User: The target is a bacterial HipA N-terminal subdomain 1 domain-containing protein: MKLLEEITTFPEGPRLTLERQYGIGSAEAFYENAVRRPDGIQQALGIDQAELDRLQRTVEGYLAPDFVERCRQPVVRRPRGALSPSDYPLRRKAQASASSP

The starting binder is a nanobody, numbered sequentially along its chain: QVQLVETGGGLVQPGGSLRLSCTASGFDISYSDLTWYRQAPGKQRELVAVIRGVDGETNYTDSVRGRFTISRDNTKNMVYLQMNSLKPEDTAVYYCNVFWGESWGQGTQVTVSS

Folding the sequences together gives this model.
Amino acid sequence: MKLLEEITTFPEGPRLTLERQYGIGSAEAFYENAVRRPDGIQQALGIDQAELDRLQRTVEGYLAPDFVERCRQPVVRRPRGALSPSDYPLRRKAQASASSP
Amino acid sequence: QVQLVETGGGLVQPGGSLRLSCTASGFDISYSDLTWYRQAPGKQRELVAVIRGVDGETNYTDSVRGRFTISRDNTKNMVYLQMNSLKPEDTAVYYCNVFWGESWGQGTQVTVSS
Repeated sequence: MKLLEEITTFPEGPRLTLERQYGIGSAEAFYENAVRRPDGIQQALGIDQAELDRLQRTVEGYLAPDFVERCRQPVVRRPRGALSPSDYPLRRKAQASASSP
Repeated sequence: QVQLVETGGGLVQPGGSLRLSCTASGFDISYSDLTWYRQAPGKQRELVAVIRGVDGETNYTDSVRGRFTISRDNTKNMVYLQMNSLKPEDTAVYYCNVFWGESWGQGTQVTVSS
């Protein structure tokens, strides 16, 4: 998983909107939502499809090619895989920054 | 103000069932992956279940697969965890998470008496 905050070429304004108002903080979550629900993302960010395409290209290089291909396929039920802690790691940095001095 | 509130915990006998609810306020969950975590005393918080925002696909840690079911209601901004065939090992505080690494609710205690 690649965090949007780690992609320095991704614009800060759209990133903060995605994170704070929609709970989208990874390149994977952004990319898949942009592919499957483009109108929703356009409305959320106040952008057109051309701008959305640019944002998708910005994150695509950080994504596994296999993941990108799966996003373009119709949703199908698959054989179960084991849920890995690395799919949704606990972020110690964010937990620490939430502590108030 | 962004908040996550877990409810539905309690004391139950082994083999029993509970349904947990998580209410999110202050943001729209419809695009988010929704997760349940649990933390037993003296242990680290562990991922239990996920439901994906984009397609509703679910997955579970092996210890709960077949017994727990995660679901969501985007119109109510809620996520649920149905827990069946409960075991003493399931005793923990359960948390939902709708933000990656931002904040946690207080959780809801689940106690399965041996």

Where does it sit?

Reply: Its CDR1 loop lies against target Gln21 to Ile24 and Arg37. CDR2 meets the target helix carrying Glu32 and Asn33 and, with nearby framework residues, covers target Leu83 and Tyr88. All structures and binding effects here are predictions from evaluating computer-modelled interfaces, not measurements.

User: With that as the baseline, what do Y31A, S32R and E57F do?

Reply: Binder Tyr31 rests against target Tyr22, Ile24, Arg37, Gly40 and Ile41, Ser32 hydrogen-bonds to the target's Tyr22 backbone, and Glu57 grazes target Arg78. The modelled interface deteriorates sharply, leaving no reliable pose. Alanine probably empties the ring's niche, while arginine may crowd its edge.

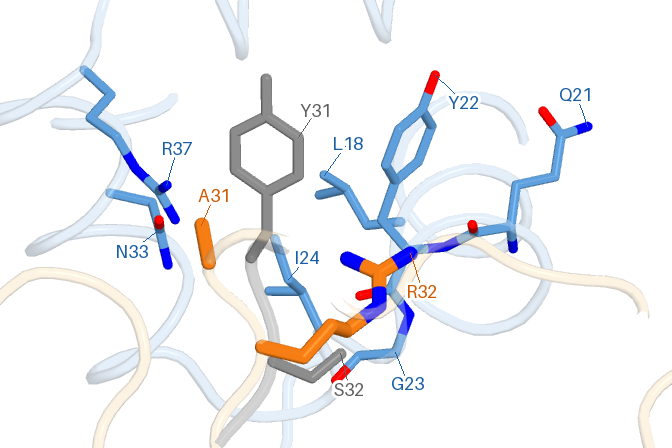
Y31A and S32R overlaid on the baseline pose near target Tyr22 and Ile24, with old side chains gray, new ones orange and target residues blue. In every panel, a dashed line is a polar contact in that particular model; the description keeps to bonds found in a majority of the models.

User: What about S30D with V50L?

Reply: The binder's Ser30 backbone hydrogen-bonds to target Arg37, and Val50 touches target Leu83 and Tyr88. This design is expected to be a weaker binder. Its placement is uncertain, so crowding by the longer leucine is only a guess.

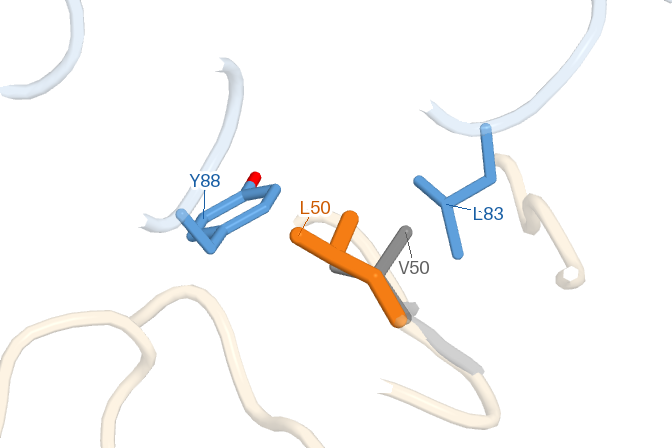
V50L overlaid on the baseline pose beside target Leu83 and Tyr88.

User: And D28T, S30E and S32A?

Reply: Binder Asp28 touches target Tyr22 and pairs backbones with Gln21, while the serines bond to target Arg37 and Tyr22. The modelled interface improves, making this the baseline. In a shifted pose, Thr28 keeps the old contacts, Glu30 forms a salt bridge with target Arg37, and Ala32 settles against target Gly23. The new charge pair may outweigh the hydrogen bonds lost, though no replacement is tested alone.

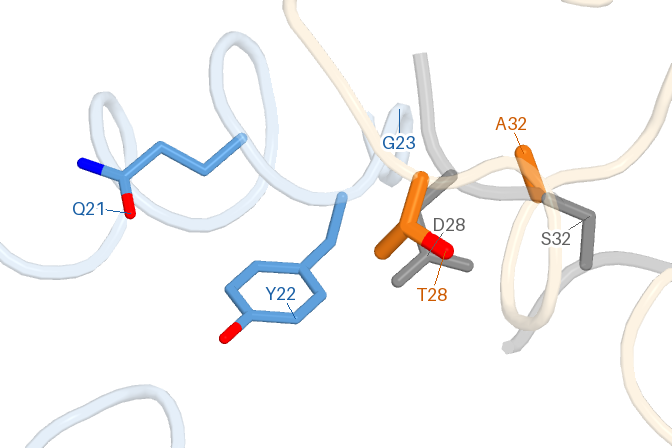
D28T and S32A beside target Gln21, Tyr22 and Gly23.

User: How do Y31R and G53A fare?

Reply: Binder Tyr31 now contacts target Tyr22, Ile24, Asn33 and Arg37, and Gly53 bonds through its backbone to that same arginine. A much weaker binder is expected, and no dependable pose emerges. Target Arg37 could repel the incoming arginine, and the loop may lack room for alanine's methyl group.

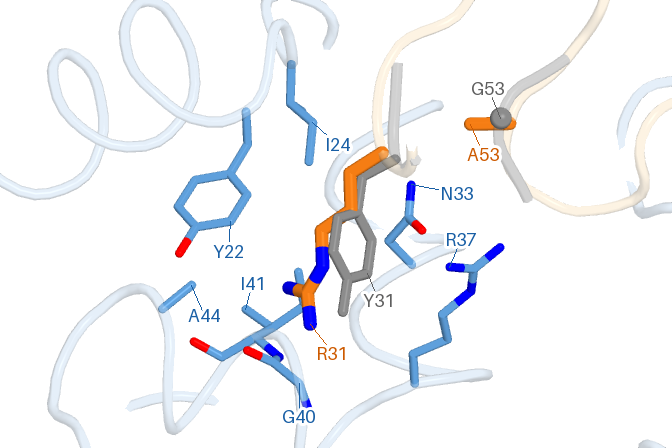
Y31R and G53A overlaid on the baseline pose near target Asn33 and Arg37.

User: Suppose the replacements are Y31S and D33S.

Reply: Binder Tyr31 fills its niche, while Asp33 touches and hydrogen-bonds to target Tyr88. The modelled interface deteriorates greatly. There is no trustworthy pose, but two small serines would plausibly loosen both patches at once.

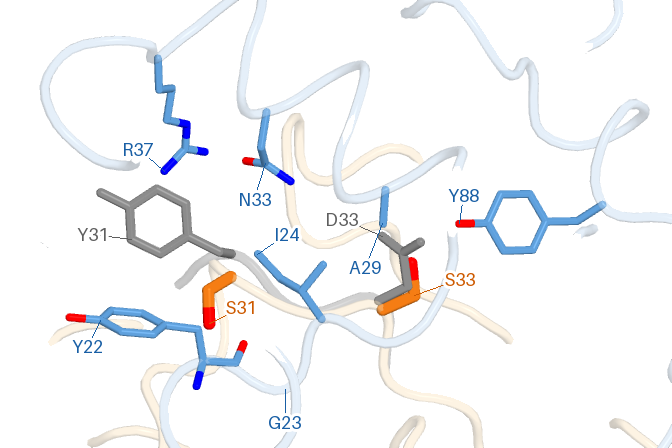
Y31S and D33S overlaid on the baseline pose near target Tyr22 and Tyr88.

User: What happens with R52K and V54A?

Reply: Binder Arg52 forms a salt bridge with target Glu32 and leans on Leu83 and Tyr88; binder Val54 touches target Glu32, Asn33 and Arg36. The modelled interface improves greatly, and this design becomes the baseline. Lys52 keeps the bridge and hydrogen-bonds to target Tyr88, while Ala54 gives up target Arg36. The pose shifts, bringing binder Glu30 against target Arg37 and binder Leu47 against target Leu83. Together, the smaller side chains may let the nanobody seat better.

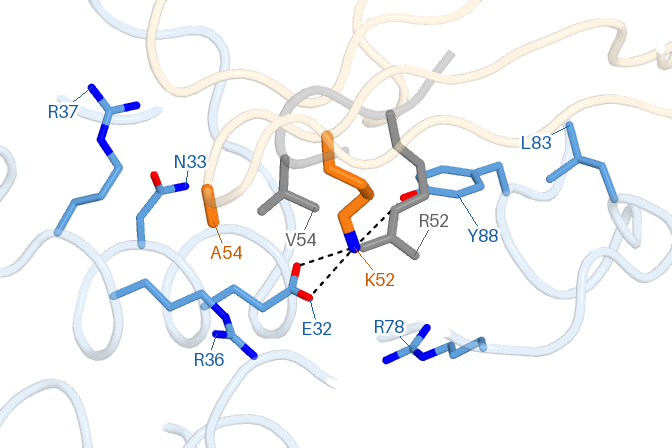
R52K and V54A beside target Glu32, Asn33 and Tyr88.

User: What do E30S, Y31F and K52R give?

Reply: Binder Glu30 and Lys52 pair with target Arg37 and Glu32, and Tyr31 lies against target Tyr22 and Ile24. The result is expected to be a much weaker binder. Phe31 preserves the ring's contacts, but Ser30 loses the salt bridge. Arg52 keeps its own bridge, yet drops the bond to target Tyr88 and approaches positively charged target Arg80. These polar changes may explain it, though the missing tyrosine hydroxyl could also matter.

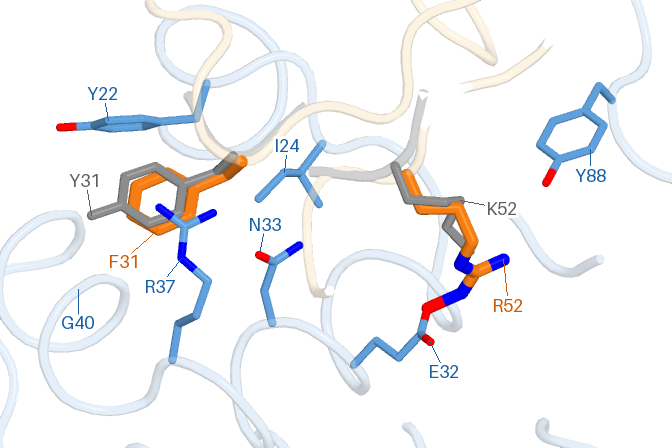
Y31F and K52R near target Tyr22, Glu32 and Tyr88.

User: And Y31S with N59L?

Reply: Binder Tyr31 reaches from target Tyr22 to Gly40, and Asn59 touches target Leu83. The modelled interface deteriorates severely, with no convincing placement. Leucine might suit a hydrophobic neighbour, but apparently cannot make up for the lost ring.

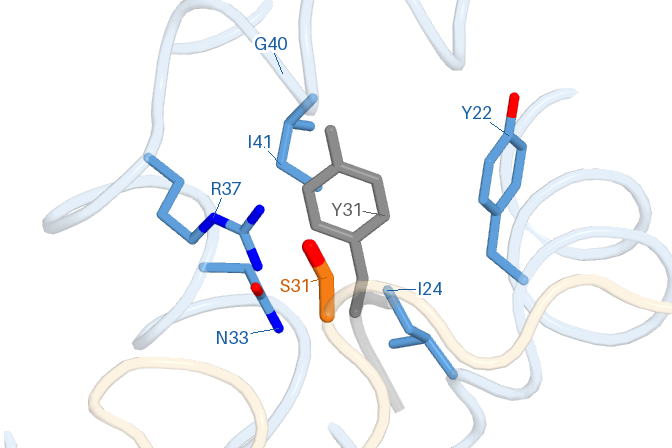
Y31S overlaid on the baseline pose near target Tyr22, Ile24 and Gly40.

User: How about F27H, G53V and D55N?

Reply: Binder Phe27 covers target Gln21 and Gly23, Gly53 bonds to target Arg37, and Asp55 brushes target Arg36. Far weaker binding is expected, and the pose is unresolved. Branched valine may distort the loop where glycine fits, but the other replacements could contribute.

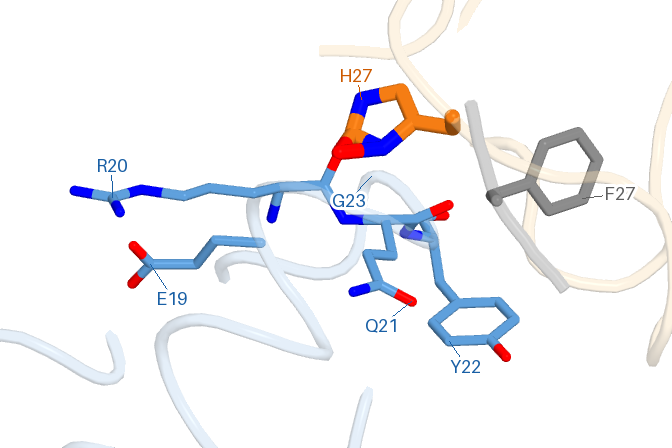
F27H beside target Gln21 and Gly23.

User: What follows from Y31D, K52L and G101R?

Reply: Binder Tyr31 occupies its niche, Lys52 links target Glu32 and Tyr88, and Gly101 hardly reaches target Arg91. The modelled interface deteriorates drastically. No pose is credible; likely costs are burying a charge in place of the ring and removing target Glu32's partner.

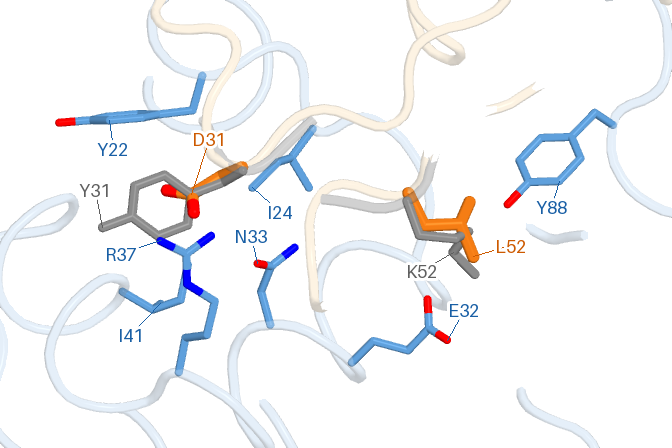
Y31D and K52L overlaid on the baseline pose near target Ile24 and Glu32.

User: Consider G26L, T28I and Y31P.

Reply: Binder Gly26 skims target Arg20, while the backbones of Thr28 and Tyr31 bond to target Gln21 and Asn33. This is expected to be a far weaker binder, without a settled pose. Proline removes the aromatic ring and restricts the backbone, which could misshape CDR1.

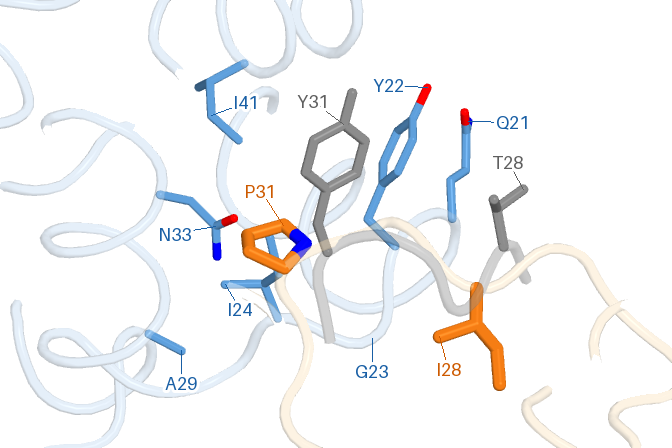
Y31P and T28I overlaid on the baseline pose near target Gln21 and Asn33.

User: What about D33I and V50I?

Reply: Binder Asp33 bonds to target Tyr88 but sits near the like charge of target Glu32; binder Val50 touches target Leu83 and Tyr88. The modelled interface deteriorates heavily, and no firm placement remains. Any relief from repulsion seems outweighed, perhaps by the lost hydrogen bond or added bulk.

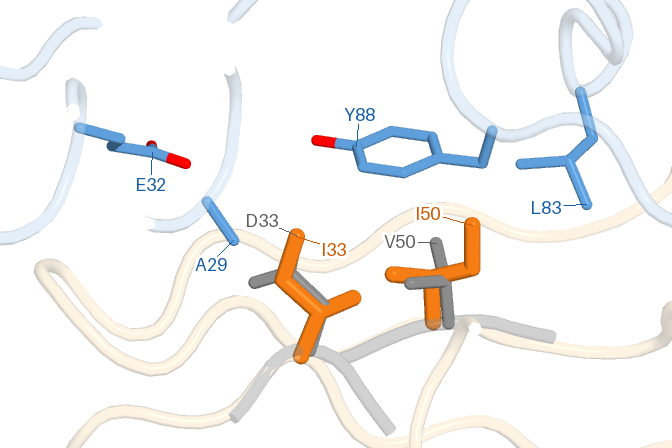
D33I and V50I near target Glu32, Leu83 and Tyr88.

User: And A54P, F99L and E102S?

Reply: Binder Ala54 touches target Glu32 and Asn33, Phe99 target Met1 and Tyr88, and Glu102 target Arg91. The modelled interface holds about level, so the baseline stays. Pro54 adds target Arg36, and binder Glu57 gains a salt bridge with target Arg78. However, Leu99 loses target Met1, Ser102 has no steady partner, and binder Asp33 and Tyr37 lose their bonds to target Tyr88. Gains and losses may cancel.

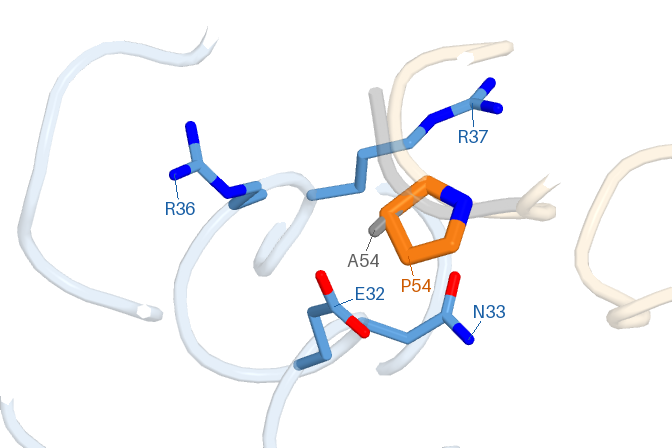
A54P beside target Glu32, Asn33 and Arg36.

User: How do F27Y and F99M compare?

Reply: Binder Phe27 lies on target Gln21 and Gly23, and Phe99 on target Met1 and Tyr88. A weaker binder is expected. Tyr27 adds contact with target Tyr22, but Met99 loses target Met1, and binder Asp33 and Lys52 stop hydrogen-bonding to target Tyr88. The extra packing may be too little compensation.

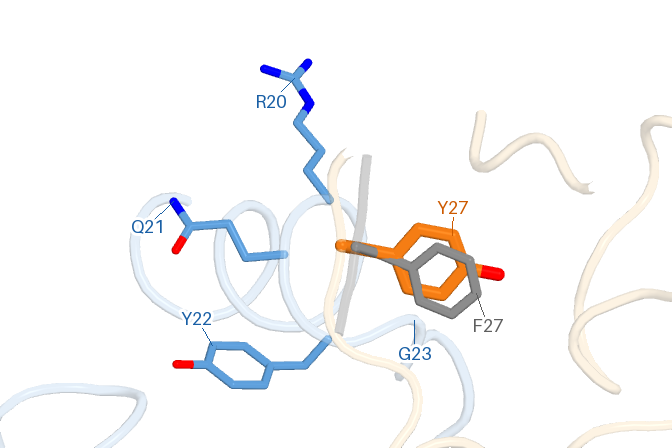
F27Y beside target Gln21, Tyr22 and Gly23.

User: What do T28E, Y31T and V98N do?

Reply: Binder Thr28 pairs backbones with target Gln21, Tyr31 sits in its niche, and Val98 grazes target Gly23. The modelled interface deteriorates steeply, leaving the pose in doubt. Threonine is probably too short to stand in for the ring, although its effect is not isolated.

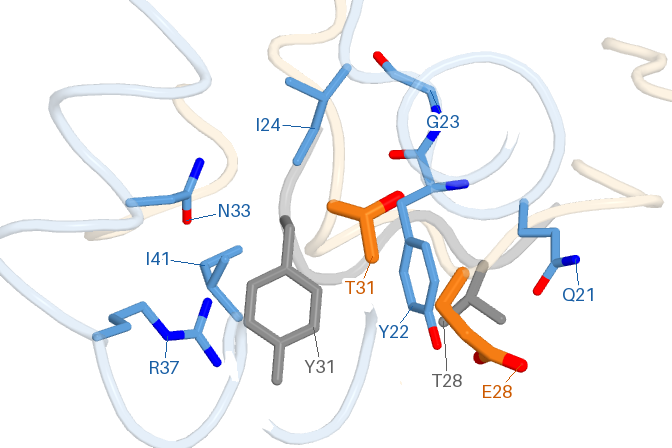
Y31T and T28E overlaid on the baseline pose near target Gln21 and Ile24.

User: And K52L with G53S?

Reply: Binder Lys52 engages target Glu32 and Tyr88, and the Gly53 backbone holds target Arg37. This design is expected to bind much more weakly and cannot be placed reliably. Leucine can make neither of lysine's polar contacts, a plausible cause, and serine may strain the loop.

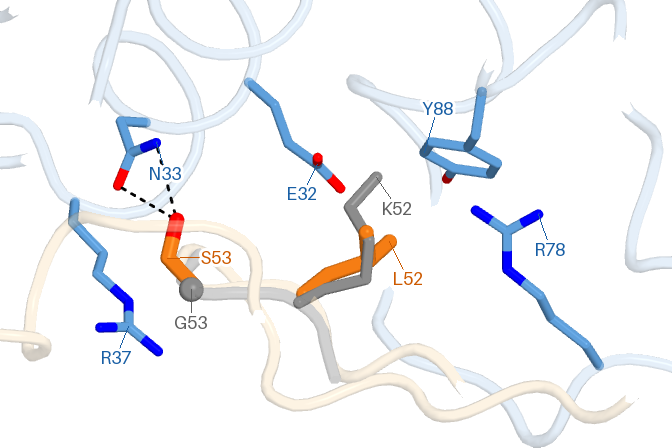
K52L and G53S near target Glu32, Arg37 and Tyr88.

User: What happens with E57N and F99L?

Reply: Binder Glu57 only brushes target Arg78, while Phe99 contacts target Met1 and Tyr88. The modelled interface improves, giving a new baseline. Asn57 and Leu99 keep the same partners, and some contacts with target Leu83 and Tyr88 disappear elsewhere, so the contacts do not explain the gain. F99L also appears in the design that holds level, so its neighbours may matter.

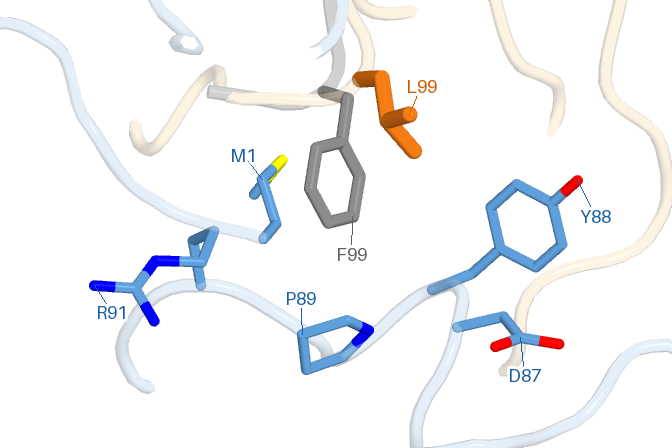
F99L beside target Met1 and Tyr88.

User: How about F27T and Y31Q?

Reply: Binder Phe27 and Tyr31 together cover target Gln21 through Ile24. The modelled interface deteriorates sharply, with no clear pose. Exchanging both rings for smaller polar groups probably strips CDR1 of much of its packing.

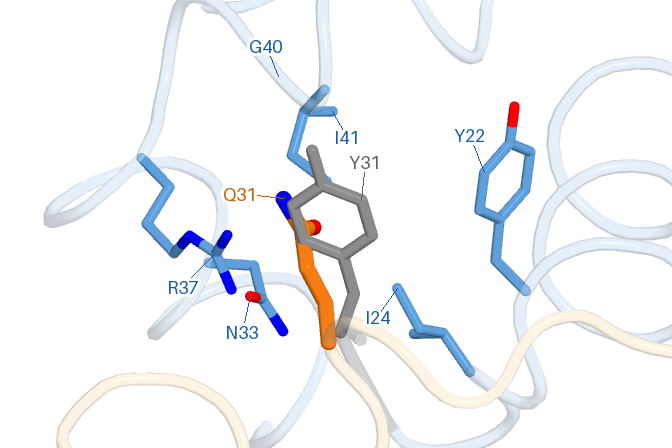
Y31Q overlaid on the baseline pose near target Tyr22, Ile24 and Arg37.

User: And K52R, L99I and W100K?

Reply: Binder Lys52 pairs with target Glu32, and Leu99 touches target Met1 and Tyr88. Binder Trp100 spreads over target Met1, Glu19 and Gly23 to Gly25, bonding to the Gly23 backbone. This is expected to be a weaker binder. The pose shifts: Arg52 keeps the bridge but nears target Arg70, Ile99 adds target Gly25 and Ser26, and Lys100 pairs with target Glu5. That salt bridge may not repay the loss of tryptophan's broad surface.

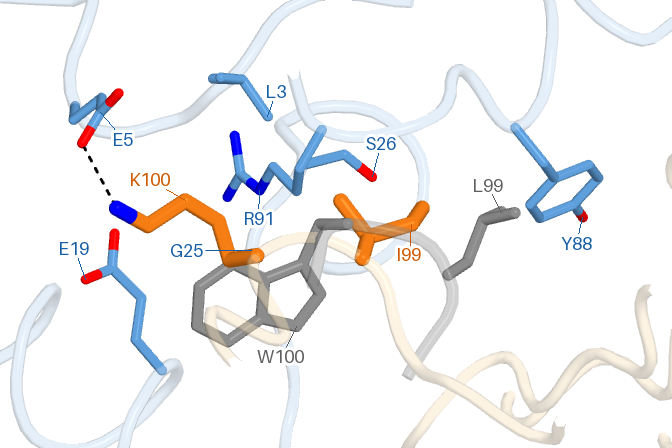
W100K and L99I near target Glu5, Glu19 and Tyr88.

User: Which design is best overall?

Reply: The one carrying D28T, S30E, S32A, R52K, V54A, E57N and F99L, which is expected to be a much stronger binder than the start: QVQLVETGGGLVQPGGSLRLSCTASGFTIEYADLTWYRQAPGKQRELVAVIKGADGNTNYTDSVRGRFTISRDNTKNMVYLQMNSLKPEDTAVYYCNVLWGESWGQGTQVTVSS

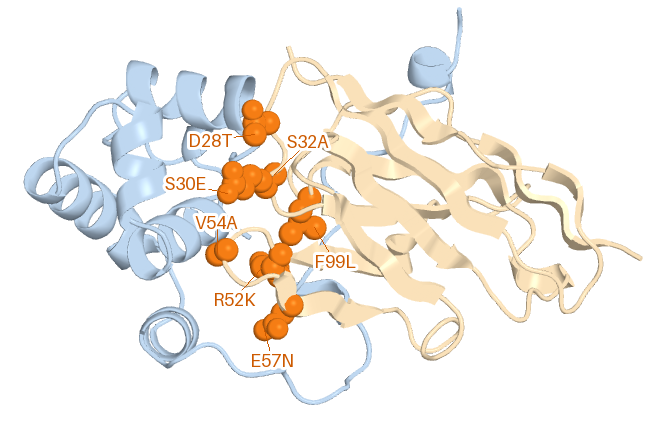
The whole final complex, with the target pale blue, the binder pale orange and side chains that differ from the start as orange spheres.

User: What does this target want from a binder?

Reply: The predictions favor tyrosine at binder position 31, nestled among target Tyr22, Ile24, Asn33, Arg37 and Gly40. Every design replacing it fares far worse, although each carries other replacements too. They also favor two charge pairs: binder Glu30 with target Arg37, and binder Lys52 with target Glu32. Designs with arginine or leucine at 52 do less well.

Small side chains appear to suit binder positions 32, 53 and 54, particularly glycine at 53. The binder's Phe27 and Trp100 supply aromatic surface around target Gly23, its Thr28 pairs backbones with target Gln21, and its hydrophobic Leu47, Val50 and Leu99 cover target Tyr88.

The predictions argue against trading those rings for small or charged groups, enlarging binder positions 50 or 53, or replacing binder Asp33 merely because a like charge lies nearby.